# An antibody Fv against a Hyphomicrobiales transcriptional regulator

The starting design is an antibody Fv that sits with both variable domains against a transcriptional regulator from Hyphomicrobiales.

Starting design: VH: EVQLVESGGGLVQPGGSLRLSCAASGFTSSDYILHWVRQAPGKGLEWVGLIIFGADPTIYDPKFQDRATISADNSKNTAYLQMNSLRAEDTAVYYCARQVSYTLKYWGQGTLVTVSS VL: DIQMTQSPSSLSASVGDRVTITCRASRDIFEYLNWYQQKPGKAPKVLIYYTDRLQEGVPSRFSGSGSGTDYTLTISSLQPEDFATYYCLQDFNEELTFGQGTKVEIK

Target: MLYIGPMAKRHDTGLSLALKAMGTAEKLATELRITPQAVSQWEKVPLTRVFDVERATGISRHQLRPDFFGERPEAMA

A model of the two together, with the target as the first chain:
């Protein structure tokens, strides 16, 4: 019997925030005009999609990919 | 009108370095993804890497990671490609291209780098 | 690291021919596959994005299809201006990969 469940890779904070904002991977995929299978394979929001995801979800690029944006100058609120 | 213009090509010696520029004009947003793509004479297109204007994160094809640096001057809407330790196989036309959503929609005319003794 | 293999590397065709070019990815790329046309001395020009979406201004004789690892560009009735080199590009992950190109020559 083969067990297939969620992998630790799907627990990236930025990706999790994007999925939570949309409710499901399917809704995120629909908004981005891609397949749910494509979204389900992401370990992180791809850097080349970061603006599209930010626009779709309202989750900032700094939250989506802090490894690339989180240490750059943040504006005062 | 969006326009991209590469410059800085020319003849260099093996082992030398080069800095290419890609000046952008005619668009209103400074938040965009810019790619460097090269093409050796008679050969295919080869992706070098990208930069995202603003916070300036970069990604490279691993074959260039140790000797290429992509950077930007956001105030001038200009991206740069620095390449070190040049070899004959680095001879190519170097293009910059701006990504719009899912495509490399805008391309410059290319600048030729020739690495020869 | 996703590898893209185009076939054929070149082909000879006549005006009016139906031309088919294929691209195979080393793994599923979930329809993140684009097609570019390049004429000698010119920069590439996007024809098709996301497998089958025609770029504005591109003639309807160009079409794309595919899924999984296998993708196809079709020119339904080749025109004189279509003699060029064609490249696929995967942009599924953060490291983009071009196919090696397919040169379409006049027969």
């Amino acid at each position: 019997m083969l067990y297939i469940g969620p992998m630790a890779k799907r627990h990236d904070t930025g990706l999790s925030l994007a999925l939570k904002a949309m409710g499901t991977a399917e809704k995120l995929a629909t908004e981005l005009r891609i397949t749910p299978q494509a979204v389900s394979q992401w370990e992180k929001v791809p850097l080349t999609r970061v603006f599209d995801v930010e626009r779709a979800t309202g989750i900032s690029r700094h939250q989506l990919r802090p490894d690339f944006f989180g240490e750059r100058p943040e504006a005062m609120a | 009108e969006v326009q991209l213009v590469e410059s800085g090509g020319g003849l260099v010696q093996p082992g030398g370095s080069l800095r290419l520029s890609c000046a952008a004009s005619g668009f209103t947003s400074s938040d965009y993804i810019l790619h460097w793509v090269r093409q050796a004479p008679g050969k295919g297109l080869e992706w070098v890497g990208l930069i995202i204007f603003g916070a300036d994160p970069t990604i490279y094809d691993p074959k260039f990671q140790d000797r290429a640096t992509i950077s930007a001057d956001n105030s001038k809407n200009t991206a740069y490609l620095q390449m070190n330790s040049l070899r004959a196989e680095d001879t190519a036309v170097y293009y910059c291209a701006r990504q719009v959503s899912y495509t490399l929609k805008y391309w410059g005319q290319g600048t030729l780098v020739t690495v020869s003794s | 690291d996703i590898q893209m293999t185009q076939s054929p590397s070149s082909l000879s065709a006549s005006v009016g021919d139906r031309v088919t070019i294929t691209c195979r990815a080393s793994r599923d790329i979930f329809e993140y596959l684009n097609w570019y046309q390049q004429k000698p001395g010119k920069a590439p020009k996007v024809l098709i994005y996301y497998t089958d979406r025609l770029q504005e201004g591109v003639p309807s004789r160009f079409s794309g299809s595919g899924s999984g690892t296998d993708y196809t560009l079709t020119i339904s009735s080749l025109q004189p201006e279509d003699f060029a080199t064609y490249y696929c590009l995967q942009d599924f992950n953060e490291e983009l990969t071009f196919g090696q190109g397919t040169k379409v020559e006049i027969k």

Binder residues carry H: (heavy) or L: (light), target residues have no prefix, and numbering is sequential along each chain. All structures and binding changes are computed, with none checked by experiment.

The heavy chain covers a hydrophobic patch of L47, F51, F68 and F69. The light chain lies across I34, A38 and Q41, with salt bridges from L:D91 to R49 and L:E94 to R65. Each round mutates the parent, the best design so far, and only improvements carry forward.

## The light-chain face and the CDR-H2 edge

Round 1. Is the H:A55Y/L:Y32F variant a weaker or stronger partner for the target?

Prediction: Much stronger, and it becomes the parent. H:Y55 touches F69 as alanine did. L:F32 keeps I34, A38 and R49, while L:F92 gains W42. Shedding a hydroxyl may suit the largely nonpolar site around L:F32, but neither mutation is tested alone.

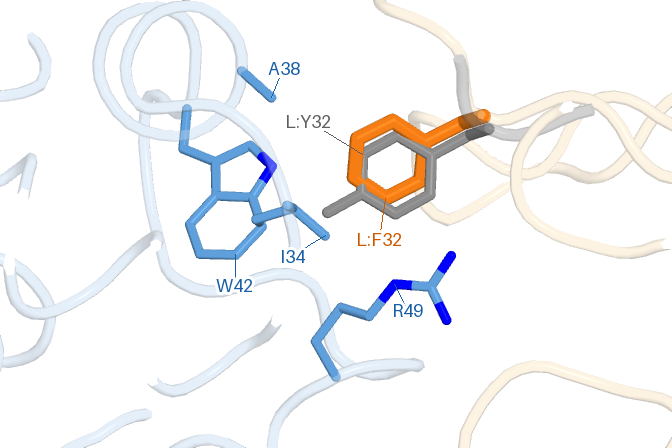
L:Y32F beside I34, A38, W42 and R49, with the old side chain gray, the new one orange and target residues blue. These views use one predicted model apiece and draw its polar contacts as dashes; the discussion ignores those that don't recur across predictions.

Round 2. How does L:F92N fare against the target compared with the parent?

Prediction: It fares better and is kept. Phenylalanine packed against Q41 and W42, whereas asparagine hydrogen-bonds to Q41. Pairing one amide with another probably serves this spot better than covering it with a ring.

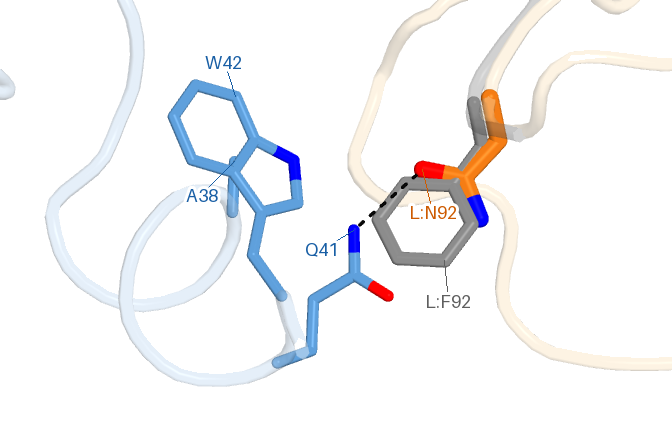
L:F92N with A38, Q41 and W42.

Round 3. Does H:Y55W/L:F30K make the Fv bind better?

Prediction: No, it binds worse. H:W55 loses F69 and finds no lasting partner. L:K30 still reaches A38 and Q41 but gives up Q37, perhaps because a flexible chain covers this helix less fully than a ring. Either loss could matter.

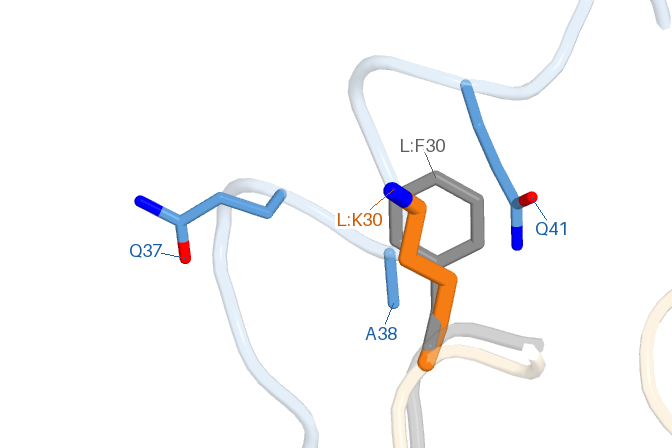
L:F30K with Q37, A38 and Q41.

Round 4. Does H:I52L/H:P57L/L:F30H/L:D91E make a better or a worse binder?

Prediction: A worse binder. H:L52 loses L47, while H:L57 adds F69 and H:Y55 picks up F51 and R61. L:H30 trades Q37 packing for a hydrogen bond to Q41, and L:E91 preserves both links to R49. The lost packing, or a poorer fit of the longer acid, may outweigh the additions.

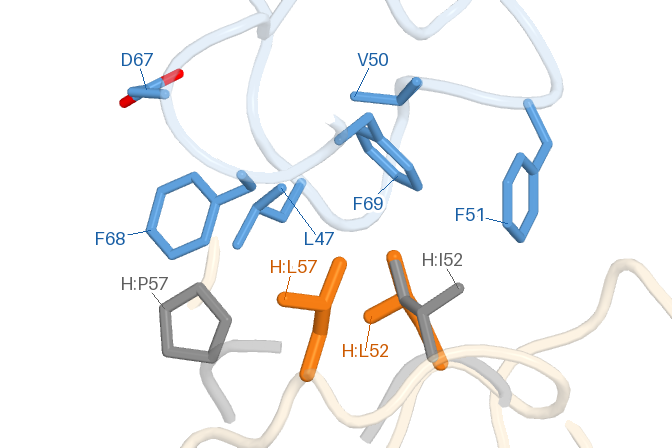
H:I52L/H:P57L with L47, F51, F68 and F69.

## The hydrophobic patch and the Q37–Q41 helix

Round 5. Does H:I33M/L:F30Y help, hurt or make no difference?

Prediction: It makes little difference. H:M33 adds L47 to the T48 and F51 contacts of isoleucine, and L:Y30 covers Q37, A38 and Q41 as phenylalanine did. An extra contact need not bring a gain.

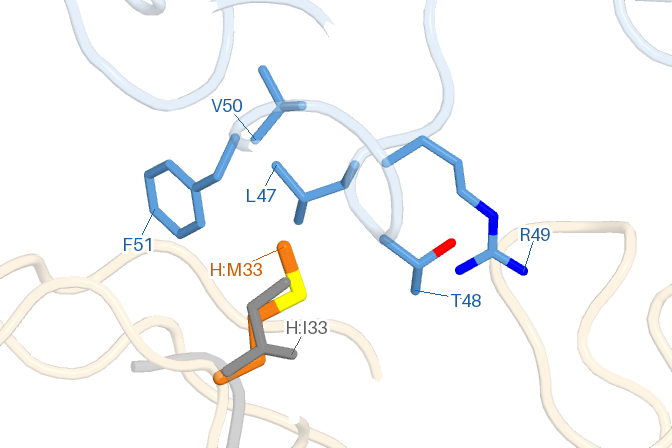
H:I33M with L47, T48 and F51.

Round 6. Does L:F30Y/L:E31R favor binding or disfavor it?

Prediction: Neither, it seems. The ring at L:30 keeps its place on the helix. L:31 only grazes T35 as either glutamate or arginine, which probably explains why a charge reversal is tolerated.

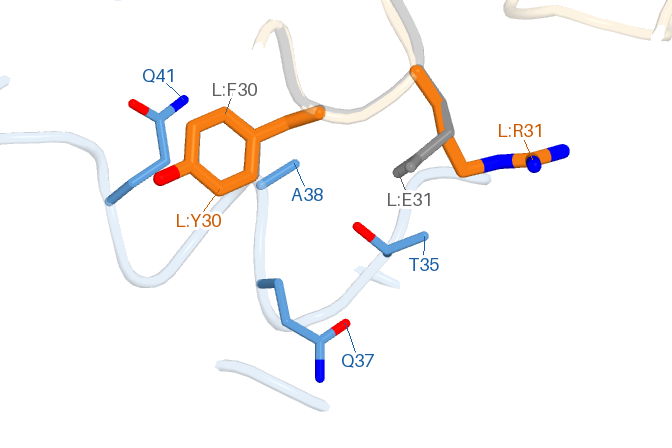
L:F30Y/L:E31R with T35, Q37, A38 and Q41.

## Around R49 and L47

Round 7. Is H:L50K/H:P57E/L:F32Y/L:D91N a weaker or stronger partner?

Prediction: Far weaker. The Fv docks differently. L:N91 loses the salt bridge and backbone hydrogen bond to R49, and L:Y32 moves to P66, G70 and E71. H:E57 leaves F68 for F51 and R61, while H:K50 loses leucine's faint contact with L47 and T48. Removing the acid that pairs with R49 and adding charges beside a hydrophobic patch are both plausible causes.

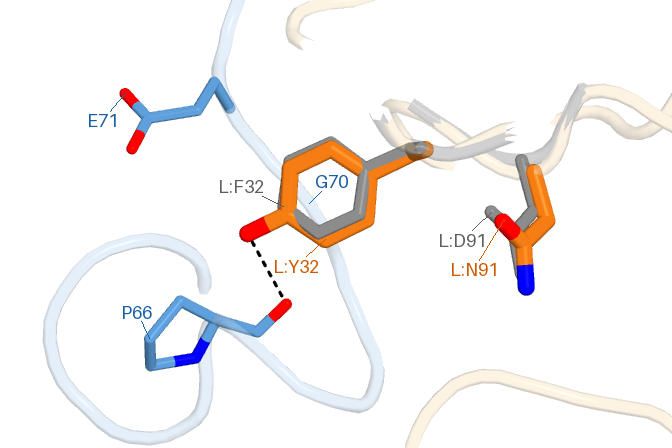
L:F32Y/L:D91N with P66, G70 and E71, the parent overlaid on the variant's pose.

Round 8. How does H:I52V/L:F30Y compare with the parent?

Prediction: It fares about equally. Valine is one carbon smaller than isoleucine but shares its beta branch, and it still reaches L47, F51 and F69. L:Y30 again preserves the helix contacts.

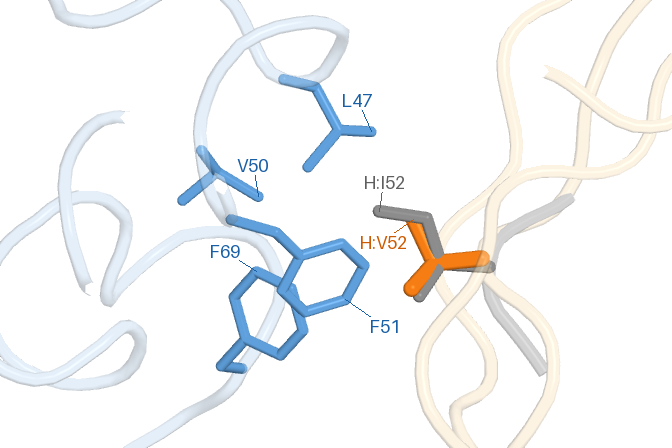
H:I52V with L47, F51 and F69.

Round 9. Does H:Y55F/H:Y102R/L:F30Y/L:E94L improve binding?

Prediction: No, it binds far worse. The Fv changes position, and L:L94 lands by E54 and R55, without glutamate's salt bridge to R65 or hydrogen bond to the L47 backbone. H:R102 leaves L32, I34 and R49 for H62 and E71, H:F55 shifts to L47 and T48, and L:Y30 comes off its helix. Losing the acid may be costly, as may placing arginine near R49, but the effects cannot be separated.

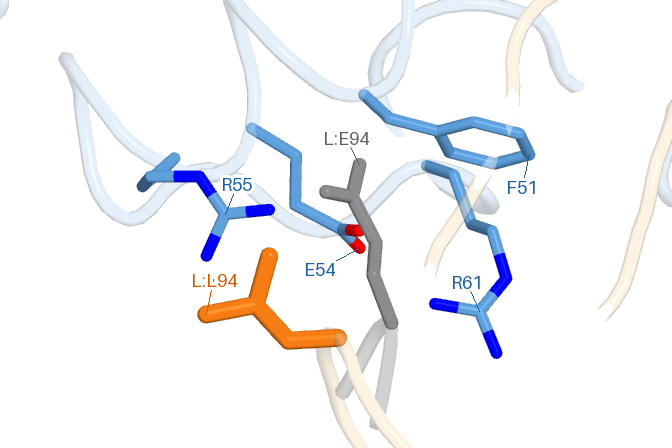
L:E94L with E54, R55 and R61, the parent overlaid on the variant's pose.

Round 10. Does L:F32L give a better or a worse binder?

Prediction: A worse one. Leucine only brushes I34, A38 and R49, where phenylalanine packed against all three. New contacts from L:D91 to T48 do not compensate. This single mutation suggests that the site needs the ring's reach as well as its hydrophobicity.

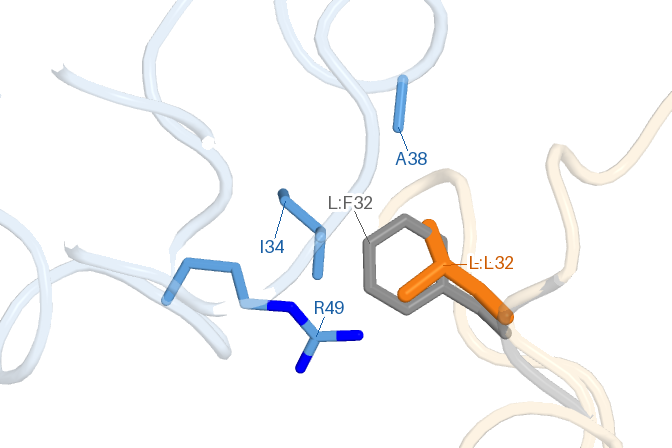
L:F32L with I34, A38 and R49.

## The flanks at F69 and R33–Q41

Round 11. Is H:Y55W/H:P57S/L:F32I/L:Y50F helpful, harmful or neutral?

Prediction: Harmful. L:I32 retains only A38, and L:F50 still touches I34 but loses the hydrogen bond to the T35 backbone. H:W55 adds R61 and H62, and H:S57 hydrogen-bonds to the F68 backbone. The thinner packing at L:32 echoes round 10, though the other mutations may contribute.

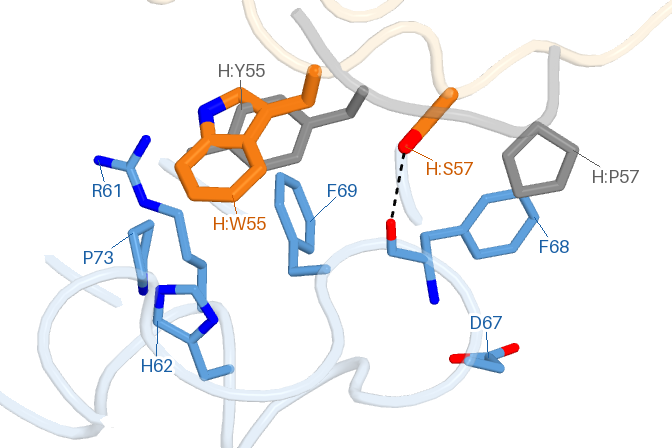
H:Y55W/H:P57S with R61, H62, F68 and F69.

Round 12. Is binding favored or disfavored by H:Y55A/L:R53N?

Prediction: Apparently neither. Alanine still touches F69, suggesting that H:55 needs no ring. L:N53 gives up packing and a backbone hydrogen bond at R33, but also removes a positive charge close to that arginine, so the effects may cancel.

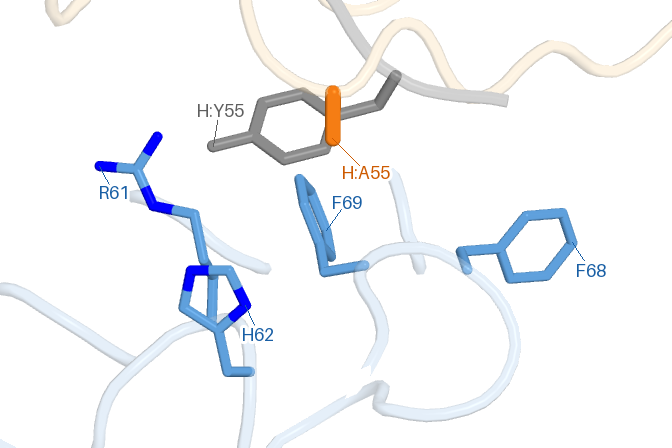
H:Y55A with R61, H62, F68 and F69.

Round 13. Is the variant with L:F30Y alone a weaker or stronger partner?

Prediction: Neither, it appears. Both rings lie against Q37, A38 and Q41, and the added hydroxyl finds no hydrogen bond with the target.

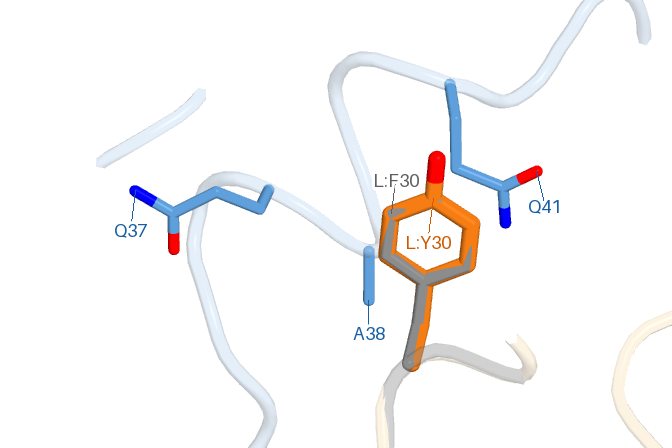
L:F30Y with Q37, A38 and Q41.

Round 14. How does H:I52T/H:Y55L/H:P57H/L:E31D fare beside the parent?

Prediction: It fares worse. H:T52 leaves L47, F51 and F69 for F68, hydrogen-bonding to its backbone. H:L55 spreads over F68 to G70, H:H57 stays on F68, and L:D31 remains peripheral. Neighbors rearrange too, with H:I59 losing L47. Since similarly shaped valine is tolerated at H:52, threonine's polarity is a reasonable suspect.

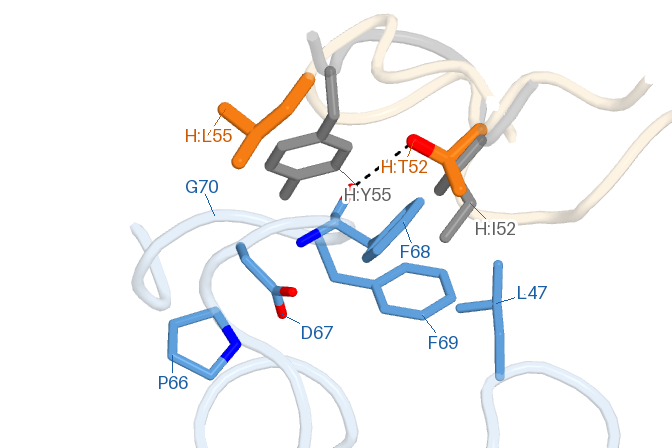
H:I52T/H:Y55L with L47, F68, F69 and G70, the parent overlaid on the variant's pose.

Round 15. Does L:T51A make the Fv bind better?

Prediction: No, binding stays about the same. Neither threonine nor alanine at this CDR-L2 position keeps in contact with the target.

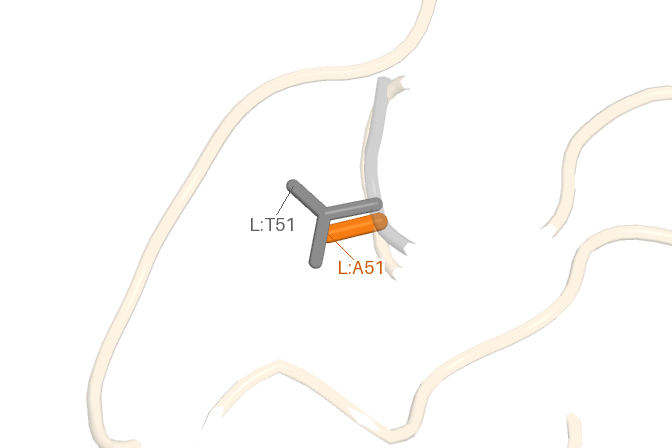
L:T51A, with no target residue near enough to draw.

## The heavy-chain loops over T48 and F51

Round 16. Does H:I33L turn the parent into a better or a worse binder?

Prediction: Neither; it stays comparable. Leucine covers T48 and F51 just as isoleucine did, so branching seems unimportant here.

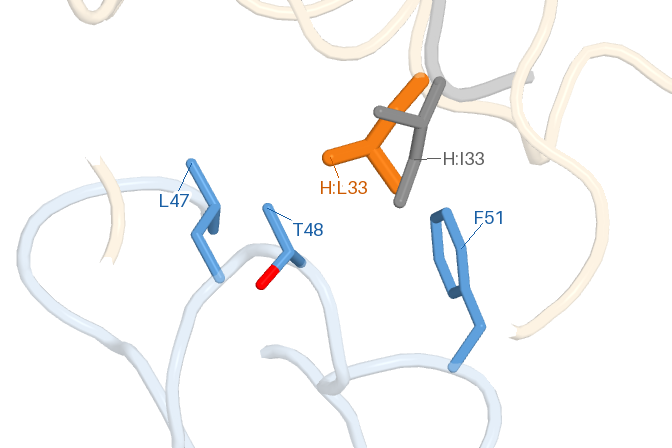
H:I33L with L47, T48 and F51.

Round 17. Does H:D31Q/H:I52L help, hurt or leave binding unchanged?

Prediction: It is roughly neutral. H:Q31 stays on F51 and replaces the R61 salt bridge with a hydrogen bond. H:Y55 also bonds to R61, and H:P57 gains F69. H:L52 keeps L47, F51 and F69, so leucine need not cause the loss of L47 seen in round 4.

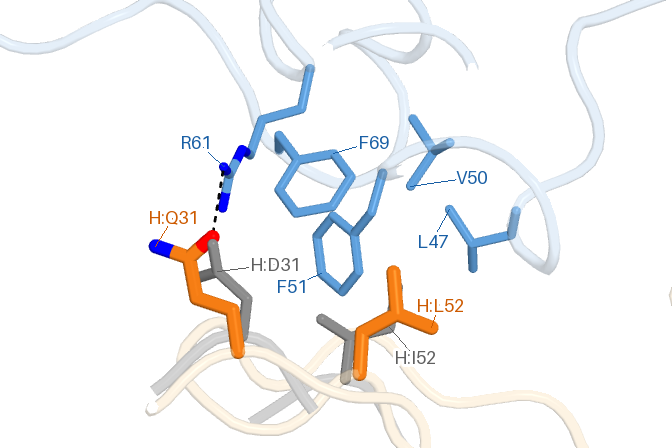
H:D31Q/H:I52L with L47, F51, R61 and F69.

Round 18. Does H:I33M/H:Y55D/H:Y102L/L:F30Y favor binding or disfavor it?

Prediction: It favors binding, and all four mutations are kept. Each new side chain retains its predecessor's packing partners, though H:L102 loses tyrosine's hydrogen bond to the backbone of target L32. H:S101 gains a backbone hydrogen bond to R49, and H:P57 reaches F69. Leucine may let CDR-H3 settle closer, and H:D55 may suit nearby R61, but neither is tested alone.

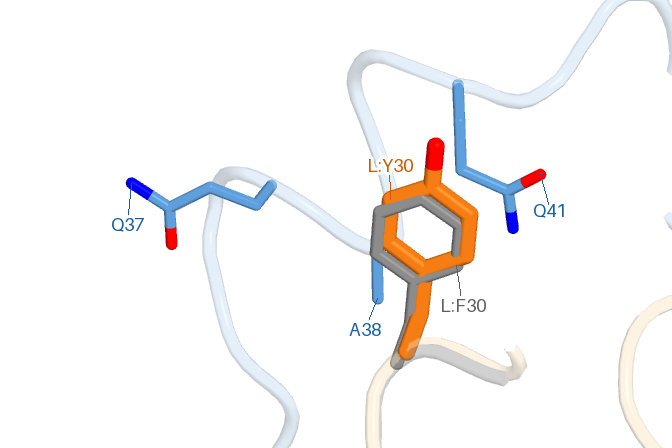
L:F30Y with Q37, A38 and Q41.

## The whole interface

The best design comes from round 18 and is predicted to bind far better than the start. It carries H:I33M/H:A55D/H:Y102L/L:F30Y/L:Y32F/L:F92N.

Final design: VH: EVQLVESGGGLVQPGGSLRLSCAASGFTSSDYMLHWVRQAPGKGLEWVGLIIFGDDPTIYDPKFQDRATISADNSKNTAYLQMNSLRAEDTAVYYCARQVSLTLKYWGQGTLVTVSS VL: DIQMTQSPSSLSASVGDRVTITCRASRDIYEFLNWYQQKPGKAPKVLIYYTDRLQEGVPSRFSGSGSGTDYTLTISSLQPEDFATYYCLQDNNEELTFGQGTKVEIK

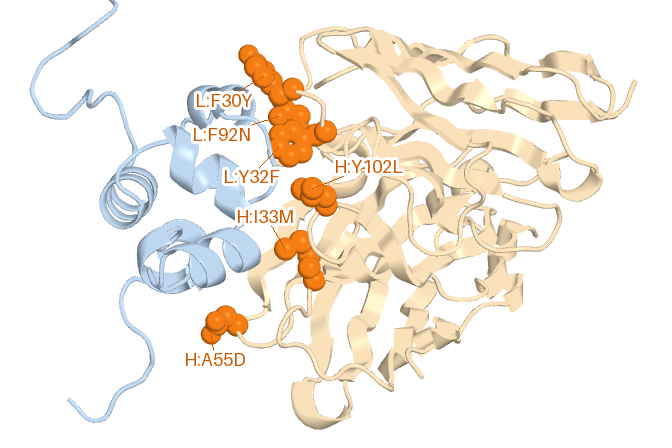
The final complex, with the target pale blue, the binder pale orange and side chains that differ from the start as orange spheres.

On the light chain, single mutations give the clearest lessons: the predictions favor phenylalanine at L:32 against I34, A38 and R49, and asparagine at L:92 to hydrogen-bond with Q41. Phenylalanine and tyrosine serve equally at L:30. Combined mutations suggest keeping the acids L:D91 and L:E94 opposite R49 and R65, and the L:Y50 hydroxyl by T35.

On the heavy chain, they favor nonpolar side chains over L47, T48 and F51: isoleucine, leucine or methionine at H:33, and isoleucine, valine or leucine at H:52. Leucine fits at H:102, while H:55, L:31 and L:51 allow some variety.

The predictions argue against aliphatic replacements for L:F32. Less certainly, since these mutations always come with others, they also argue against a polar H:52, lysine or histidine at L:30, replacing H:P57, and removing either salt-bridging acid of CDR-L3.